# Shaping an antibody against a Bradyrhizobium HAD-IIIA family hydrolase

The surface this antibody covers is made mostly of loops, with a few helical residues among them. It offers aromatic rings, a pair of neighboring valines, exposed backbone and scattered charges. It belongs to a HAD-IIIA family hydrolase from Bradyrhizobium, and the sequence shown may be one domain of that protein.

Target: MKPVVFFDRDGVLNEDHGYLFEPGKLQWIEGAREAVKTVNDAGYLAFVVTNQSGVARGFYAEPDVEVLHRGMSDELAKVGARIDAFEYCPHHPNAVVAQYRVACVCRKPGPGMLRMLLGRMPSMSREAF

Starting antibody Fv: VH: EVQLQESGPSLVKPSQTLSLTCSVTGDSISRGGWSWIRKFPGNKLEYMGYIAYQGDTLYHPSLKSRISITRDTSKNQYYLQLNSVTTEDTATYYCARAPLEYWGQGTSVTVSS VL: DIVLTQSPATLSVTPGDSVSLSCRASQSISKSLHWYQQKSHESPRLLIKYASTLVSGIPSRFSGSGSGTDFTLSINSVETEDFGMYFCQQDYDDILTFGGGTKLEIK

A model of the two together, with the target as the first chain:
């Protein structure tokens, strides 16, 4: 079974300047890409889990989050690093966008994003030991 | 780059409906949130509300009975309607993308008999 | 509504002076506080977001600090183009609010 590292996004990998969604405004935290590479080289799976309340507030949409995450993967690839999966929570109980107005278990600190990522690892939990 | 431009009447009579248009270029209004803000004489700013990418709206409670924010994604425009205006609605009106980094130039509206 | 109280209402200075503008929130808003400059006949311009993050293209003489309820905008060595109105704005709550403004004027 491969070991896993879970990264937060904002304030861990990229500078937290609030409601980041535009790839051109992405600023990496010093050493963050190298840290992901180190995790990769150590044989760990690297996952990102992030709350994206800007989706719930209607400041940007889920496709914007997905474009940003693809951009982050492309930049990591330039240093030979990878994120094996991204998961984000677009929900908030006070969301302006009605679709996202729920108290969702996927929002940190709830376990939902971790459960989804672990479910996407098809062979890891199948080994009986 | 996102650019916003307000348009509409500069003079409205009391009890009428103020209607303003924000024309957006450089991004699609089917994405993001789109705001209206006004500045009163005396430099007081009021956030009036916004419309989100799926048409959901949030309005300032003091305006909720009189305000409507709508959009036309095919024209890349969004609109303000403020009903039953009084002289207290005299202000410079701005459109802006939420969160408020990109603003229009503003349009001055006077409510007077 | 979250009330933002700015002080002083007016600040008269000579170019070259360094100044601090205050914004106090009626409840904790963490770092969800933003600063705008508005010169005569212009739209507001975002200077600082999230209490301390300088917006790209804004001169480094501007800086912000604070968290919770007390926030400060600092201008190191005021230049003639800096005179005008300064507003704080919060987006911690669903209803966004602005402070009453501080007028920075030439002495």
């Amino acid at each position: 079974m491969k070991p896993v590292v879970f990264f937060d996004r904002d304030g861990v990998l990229n500078e937290d300047h609030g409601y980041l969604f535009e790839p051109g405004k992405l600023q990496w935290i010093e050493g963050a890409r190298e840290a992901v590479k180190t995790v990769n080289d150590a044989g760990y799976l690297a996952f990102v889990v992030t709350n994206q309340s800007g989706v719930a507030r209607g400041f940007y949409a889920e496709p914007d989050v997905e474009v940003l995450h693809r951009g982050m993967s492309d930049e990591l690839a330039k240093v030979g690093a990878r994120i094996d999966a991204f998961e984000y929570c677009p929900h908030h109980p006070n969301a302006v966008v009605a679709q996202y107005r729920v108290a969702c278990v996927c929002r940190k600190p709830g376990p939902g994003m971790l459960r989804m990522l672990l479910g996407r690892m098809p062979s890891m939990s199948r080994e009986a030991f | 780059e996102v650019q916003l431009q307000e348009s509409g009447p500069s003079l409205v009579k009391p009890s009428q409906t103020l209607s303003l248009t924000c024309s957006v270029t450089g991004d699609s209004i089917s994405r993001g949130g789109w705001s209206w803000i006004r500045k009163f004489p005396g430099n007081k700013l009021e956030y009036m509300g916004y419309i989100a990418y799926q048409g959901d709206t949030l309005y300032h409670p003091s305006l909720k009975s009189r305000i409507s924010i709508t959009r036309d994604t095919s024209k890349n425009q969004y609109y303000l309607q403020l009903n039953s205006v009084t002289t207290e609605d005299t202000a410079t009106y701005y459109c802006a993308r939420a969160p408020l980094e990109y603003w229009g130039q503003g349009t001055s509206v006077t409510v007077s008999s | 509504d979250i009330v933002l109280t700015q002080s002083p209402a007016t600040l008269s200075v000579t170019p070259g002076d360094s100044v601090s503008l205050s914004c106090r929130a009626s409840q904790s808003i963490s770092k969800s506080l933003h600063w705008y400059q508005q010169k005569s006949h212009e739209s507001p311009r975002l200077l600082i977001k999230y209490a301390s993050t300088l917006v790209s293209g804004i001169p480094s003489r501007f800086s912000g600090s604070g968290s919770g309820t007390d926030f400060t905008l600092s201008i190191n060595s005021v230049e003639t183009e800096d005179f005008g109105m300064y507003f704080c704005q919060q987006d911690y709550d669903d209803i966004l609010t602005f402070g009453g403004g501080t007028k920075l004027e030439i002495k």

All structures and binding effects here are inferred by computation, not observed in experiments. Numbering runs sequentially along each chain and follows no antibody convention. Antibody residues are marked VH or VL, and all others belong to the target.

In the starting model, VH CDR-H2 lies across the target's V55–A61 stretch and its V96–V97 pair, while CDR-H3 rests against F59. VL CDR-L2 covers H17–Y19, and CDR-L3 hydrogen-bonds to R57. Salt bridges join VH R31 to D64, VH R97 to E22 and VH E101 to K25. Each mutant is built from and compared with the working design, the best so far.

## VH A52K, Y53F and Y102N with VL K49Y

What happens when two CDR-H2 neighbors change along with a CDR-H3 residue and a framework residue?

Result: The calculation strongly disfavors this mutant, and the starting antibody remains the working design.

No reliable bound arrangement emerges, so only the old contacts offer clues. VH A52 sits against G58, where a long, charged lysine may not fit. VH Y53 hydrogen-bonds to the V55 backbone, which a phenylalanine side chain cannot do. VH Y102 and VL K49 only graze the target. The CDR-H2 substitutions are plausible causes, but neither is tested alone.

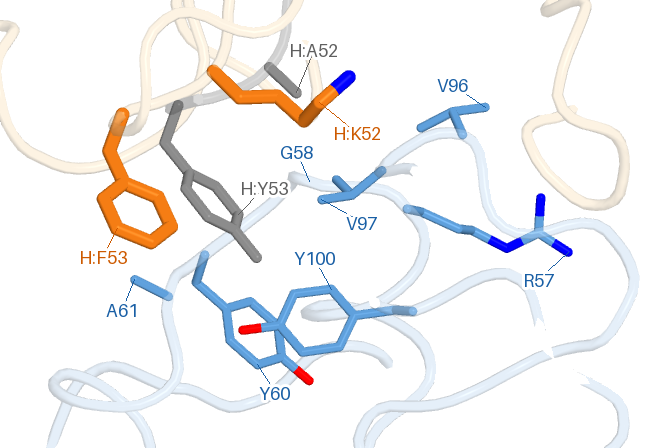
VH Y53F and A52K near target R57, G58, Y60, A61, V96 and V97, with old side chains in gray, new ones in orange and target residues in blue. Throughout, dashed lines are the polar contacts of just the one model drawn; some don't hold up in repeat predictions, and the text doesn't count them.

## VH E101D with VL Y92D

How does the antibody respond to a shorter acid in CDR-H3 and a new one in CDR-L3?

Result: Predicted binding is essentially unchanged, and neither substitution is kept.

VH D101 loses the glutamate's salt bridge to K25 and lies near the like-charged E22, while VH R97 comes close to the like-charged K25. VL Y92 only brushes R57, and its replacement makes no lasting contact. VL K49 settles against H17. The poorer charge pairing has little net effect, suggesting that this salt bridge contributes modestly.

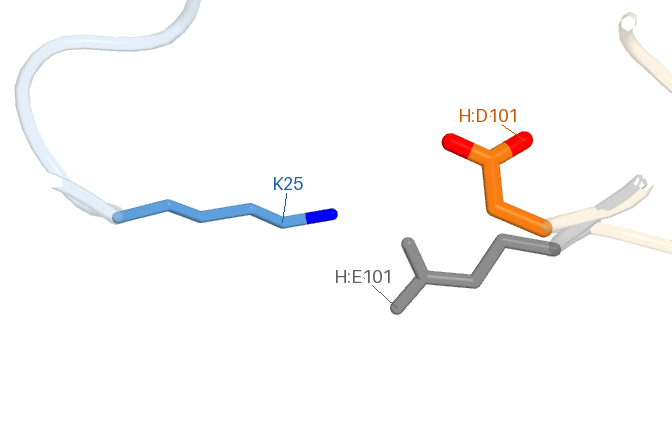
VH E101D beside target K25.

## VH G33A, Q54N and A98F with VL K49N

What follows from a substitution in each VH CDR, together with one in the VL framework?

Result: A large gain in binding is predicted, and all four substitutions enter the working design.

In CDR-H3, VH A98 touches only F59, whereas the phenylalanine reaches both F59 and Y19, although VH P99 loses its F59 contact. In CDR-H1, VH A33 trades the glycine's backbone hydrogen bond with G58 for contact with F59. VH N54 stays against V97 but gives up the hydrogen bond to Q99.

VL N49 hydrogen-bonds to the backbone of H17, which the lysine only skims, and VL Y50 gains a hydrogen bond to D16. Covering the target's aromatic rings with nonpolar groups plausibly helps, but the gain belongs to the whole set.

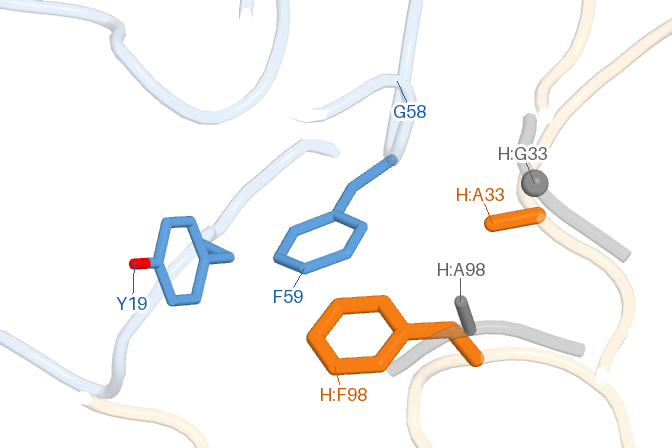
VH A98F and G33A with target Y19, G58 and F59.

## VH Y53G with VL Y50G

What is the effect of replacing a tyrosine with glycine in both CDR-H2 and CDR-L2?

Result: The pair is predicted to impair binding severely, so the working design stands.

VH Y53 lies against G58, Y60, A61 and V97 while bonding to the V55 backbone; glycine keeps only a faint touch on G58. VL Y50 covers D16, H17 and G18 and bonds to D16; glycine keeps no steady contact. VH N54 also leaves V97. Tyrosine supplies both a broad surface and a polar tip, which probably explains the cost, though the share of each site is unknown.

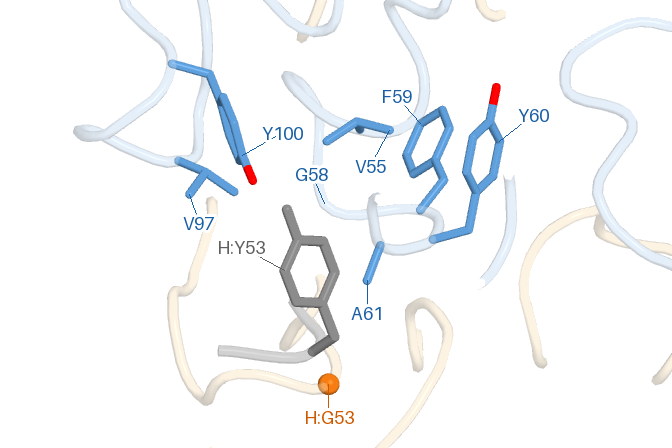
VH Y53G with target V55, G58, F59, Y60, A61 and V97.

## VH F98N

How does a small polar side chain compare with an aromatic ring at this CDR-H3 position?

Result: The calculation disfavors asparagine, and phenylalanine stays.

VH N98 still meets F59 but no longer reaches Y19, and VL Y50 loses its hydrogen bond to D16. New contacts from VH P99 to Y19 and from VH Y102 to K25 do not make up the difference. This single substitution shows that position 98 matters, probably because a ring covers the target's aromatic side chains better than an amide does.

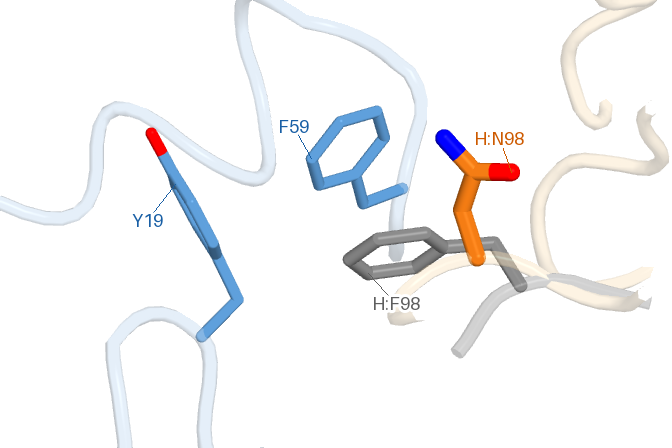
VH F98N beside target Y19 and F59.

## VH Y50F, A52P and L58M with VL Y50P

What do three nonpolar substitutions in CDR-H2 and a proline in CDR-L2 do?

Result: The prediction is a loss of binding, and none is carried forward.

VH F50 retains the tyrosine's contacts with F59 and V96 but lacks the hydroxyl that bonds to the R57 backbone. VH P52 still sits against G58, while VH M58 has less contact with V96 than leucine does. VL P50 touches D16 and H17, but loses G18 and the hydrogen bond to D16.

Elsewhere, VL T53 bonds to the D16 backbone and VL D94 meets V96. The missing hydroxyls may explain the loss, but the four effects cannot be separated.

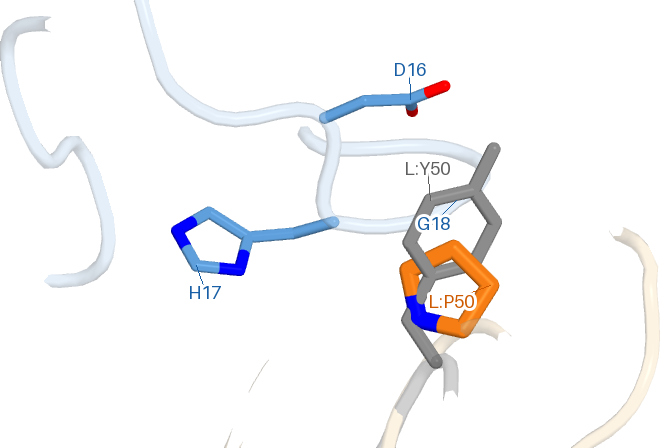
VL Y50P with target D16, H17 and G18.

## VH L58Y

What difference does an aromatic ring make at this CDR-H2 position?

Result: The calculation is indifferent to the substitution, so leucine remains.

Both side chains rest against V96, and tyrosine finds no additional partner. The position appears to tolerate either shape, with no reward for extra size.

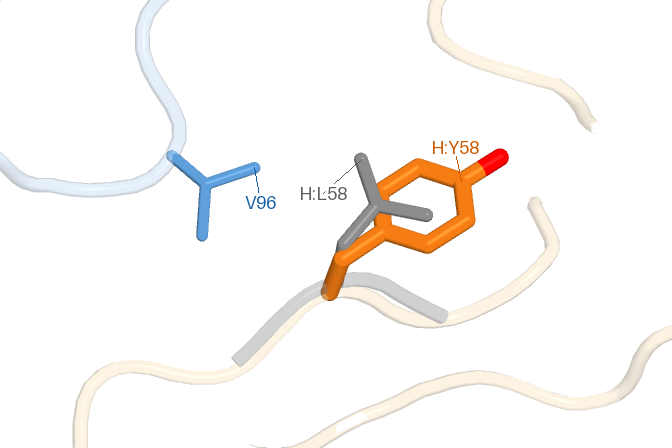
VH L58Y beside target V96.

## VH E101D with VL Y92D

How do these two aspartates behave now that the working design has changed?

Result: Predicted binding again stays about level, and the pair is set aside.

This time VH D101 preserves the salt bridge to K25. VL D92 grazes Y19 as well as R57, and VL D94 gains a backbone hydrogen bond to R57. The pair is thus neutral whether or not the bridge survives, which suggests that the exact geometry here is not critical.

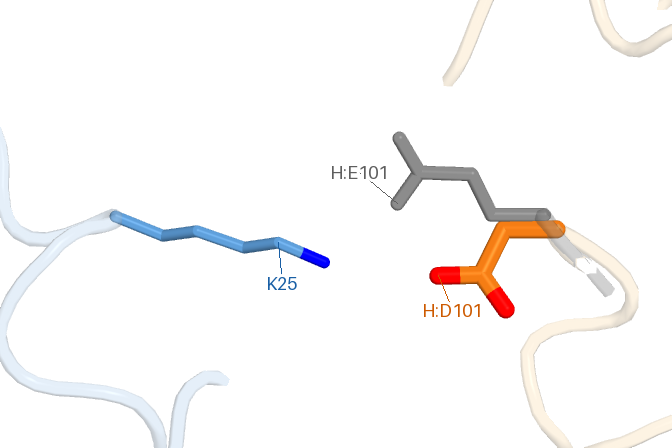
VH E101D near target K25.

## VH I29V and F98N

What happens when the CDR-H3 asparagine comes with a smaller side chain in CDR-H1?

Result: This mutant is predicted to impair binding and is not adopted.

Neither isoleucine nor valine at VH 29 steadily touches the target. VH N98 again keeps F59 and loses Y19, and the bond from VL Y50 to D16 disappears. VL N49 shifts its hydrogen bond from the backbone of H17 to the side chain, and VH Y102 bonds to K25. The resemblance to VH F98N alone points to the missing ring as the likely cause.

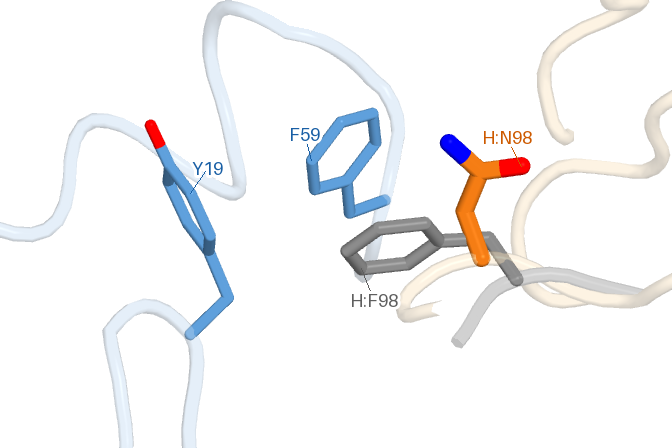
VH F98N with target Y19 and F59.

## VH D56V

How does a nonpolar side chain fare in place of this CDR-H2 aspartate?

Result: Valine brings a predicted loss, so the working design keeps aspartate.

VH D56 hydrogen-bonds to the backbone of target A98. Valine touches V96 but cannot make that bond. Its neighbors suffer too: VH Y53 loses its bond to V55, and both VH Y53 and VH N54 leave V97. New bonds from VH Y102 to K25 and VL T53 to the D16 backbone do not compensate. The aspartate may hold CDR-H2 in register, a role that nonpolar contact does not replace.

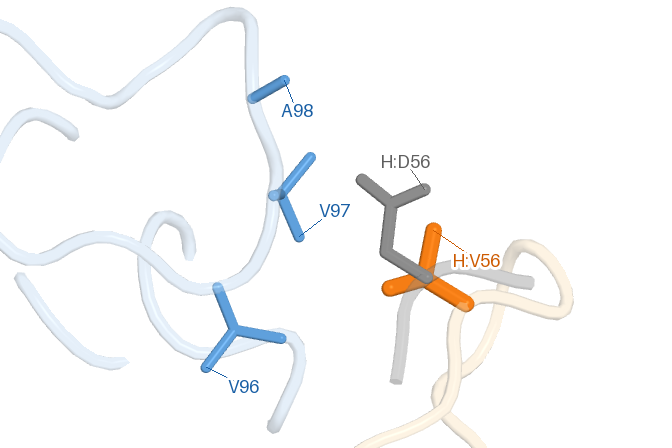
VH D56V with target V96, V97 and A98.

## VL D93W and I95M

What comes of placing tryptophan and methionine in CDR-L3?

Result: The pair is predicted to improve binding, and both join the working design.

VL D93 makes a backbone hydrogen bond to R57. The tryptophan instead spreads across R57, H92 and N94, while the backbones of VL Y92 and VL D94 take up hydrogen bonding to R57. A broad indole ring suits the flat groups of arginine, histidine and asparagine. VL 95 has no steady target contact before or after, so tryptophan is the likelier contributor, though it is not tested alone.

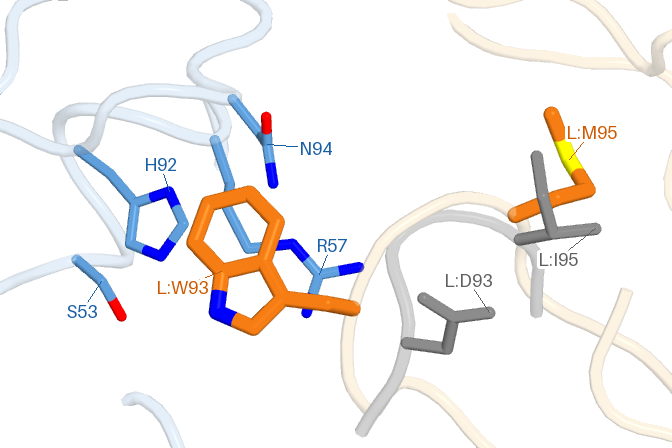
VL D93W and I95M with target S53, R57, H92 and N94.

## VH G32V

What does adding a branched side chain to this CDR-H1 glycine do?

Result: The calculation favors valine, which is carried forward.

The glycine only brushes G58 and F59, whereas valine reaches the ring of F21. As the sole substitution, it accounts for the predicted gain, probably by covering more of the target's aromatic surface.

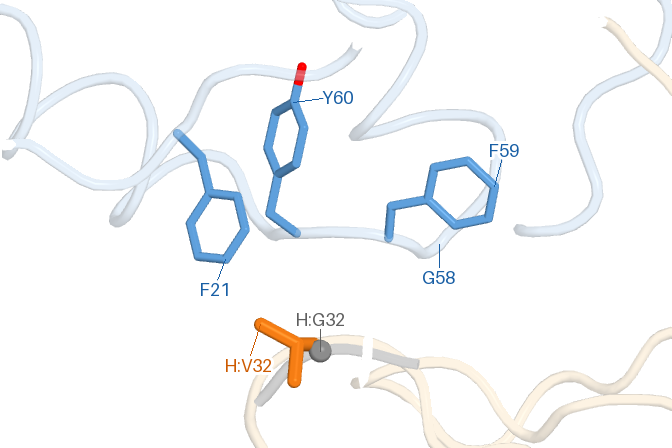
VH G32V with target F21, G58, F59 and Y60.

## VH F98N

How does asparagine at this CDR-H3 position fare with VH V32 and VL W93 present?

Result: A loss of binding is predicted, and the working design is unchanged.

VH F98 now contacts Y19, F21 and F59, while asparagine makes only slight contact with F59. The substitution is disfavored in every setting tried, supporting the inference that this aromatic cluster calls for a large nonpolar partner.

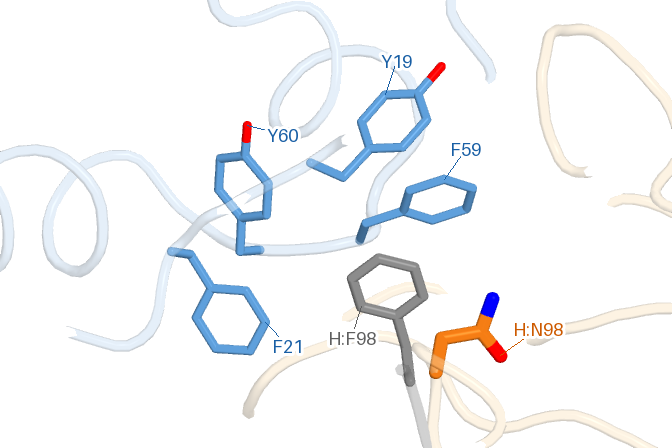
VH F98N with target Y19, F21, F59 and Y60.

## VH D56R and P99V

What results from reversing a CDR-H2 charge while replacing a CDR-H3 proline?

Result: The calculation strongly disfavors the pair, and neither is kept.

VH D56 lies against V96 and V97 and bonds to the target's A98 backbone; arginine only skims V96. VH P99 rests on F21; valine only grazes Y19. VH Y50 also loses V96, VH Y53 its bond to V55, and VH F98 its contact with Y19, while VH R97 nears the like-charged K25.

New backbone bonds from VH A33 to F59 and VH Y53 to G58 do not offset this. The pattern echoes VH D56V, but losing proline's rigidity may contribute as well.

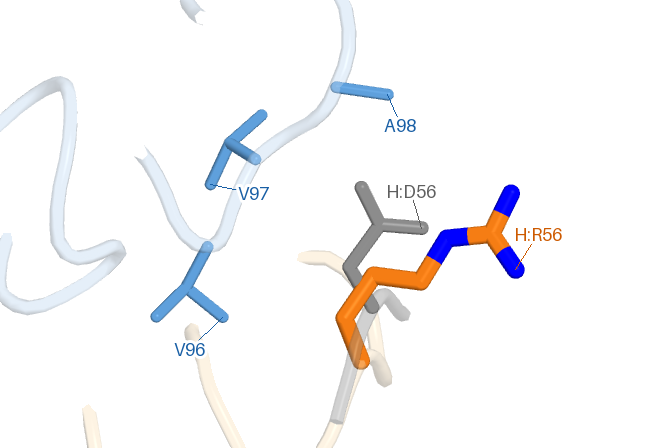
VH D56R with target V96, V97 and A98.

## The best design and what the target wants

The best design carries VH G32V, G33A, Q54N and A98F with VL K49N, D93W and I95M. Its interface is modelled with confidence, and it is predicted to bind far better than the starting antibody.

Final antibody Fv: VH: EVQLQESGPSLVKPSQTLSLTCSVTGDSISRVAWSWIRKFPGNKLEYMGYIAYNGDTLYHPSLKSRISITRDTSKNQYYLQLNSVTTEDTATYYCARFPLEYWGQGTSVTVSS VL: DIVLTQSPATLSVTPGDSVSLSCRASQSISKSLHWYQQKSHESPRLLINYASTLVSGIPSRFSGSGSGTDFTLSINSVETEDFGMYFCQQDYWDMLTFGGGTKLEIK

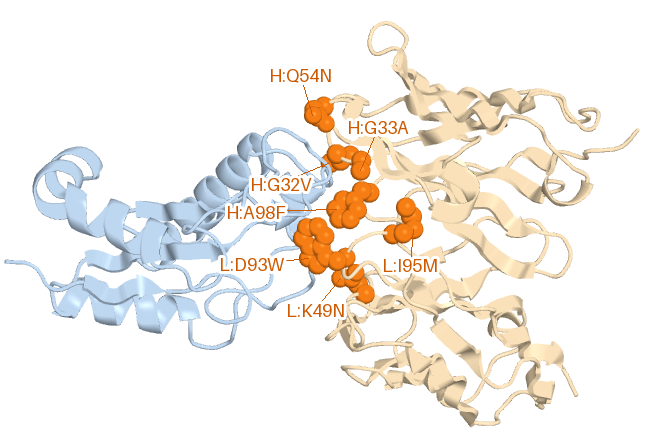
The final complex, with the target in pale blue, the antibody in pale orange and side chains that differ from the start as orange spheres.

The predictions favor nonpolar cover for the target's Y19, F21 and F59. The clearest evidence is for phenylalanine at VH 98 and valine at VH 32, with VH A33 and P99 alongside. They also favor aspartate at VH 56, which can accept a hydrogen bond from the target's A98 backbone.

Evidence from combined substitutions supports tryptophan at VL 93, against R57, H92 and N94. It likewise supports tyrosines at VH 50, VH 53 and VL 50, whose hydroxyls reach the R57 backbone, the V55 backbone and D16. There appears to be more freedom at VH 58, which accepts leucine or tyrosine, and at VH 101, which accepts either acid.

The predictions argue against asparagine at VH 98, against valine or probably arginine at VH 56, and against stripping away the interface tyrosines. A long, charged side chain at VH 52, facing G58, is also suspect, though it is never tested alone.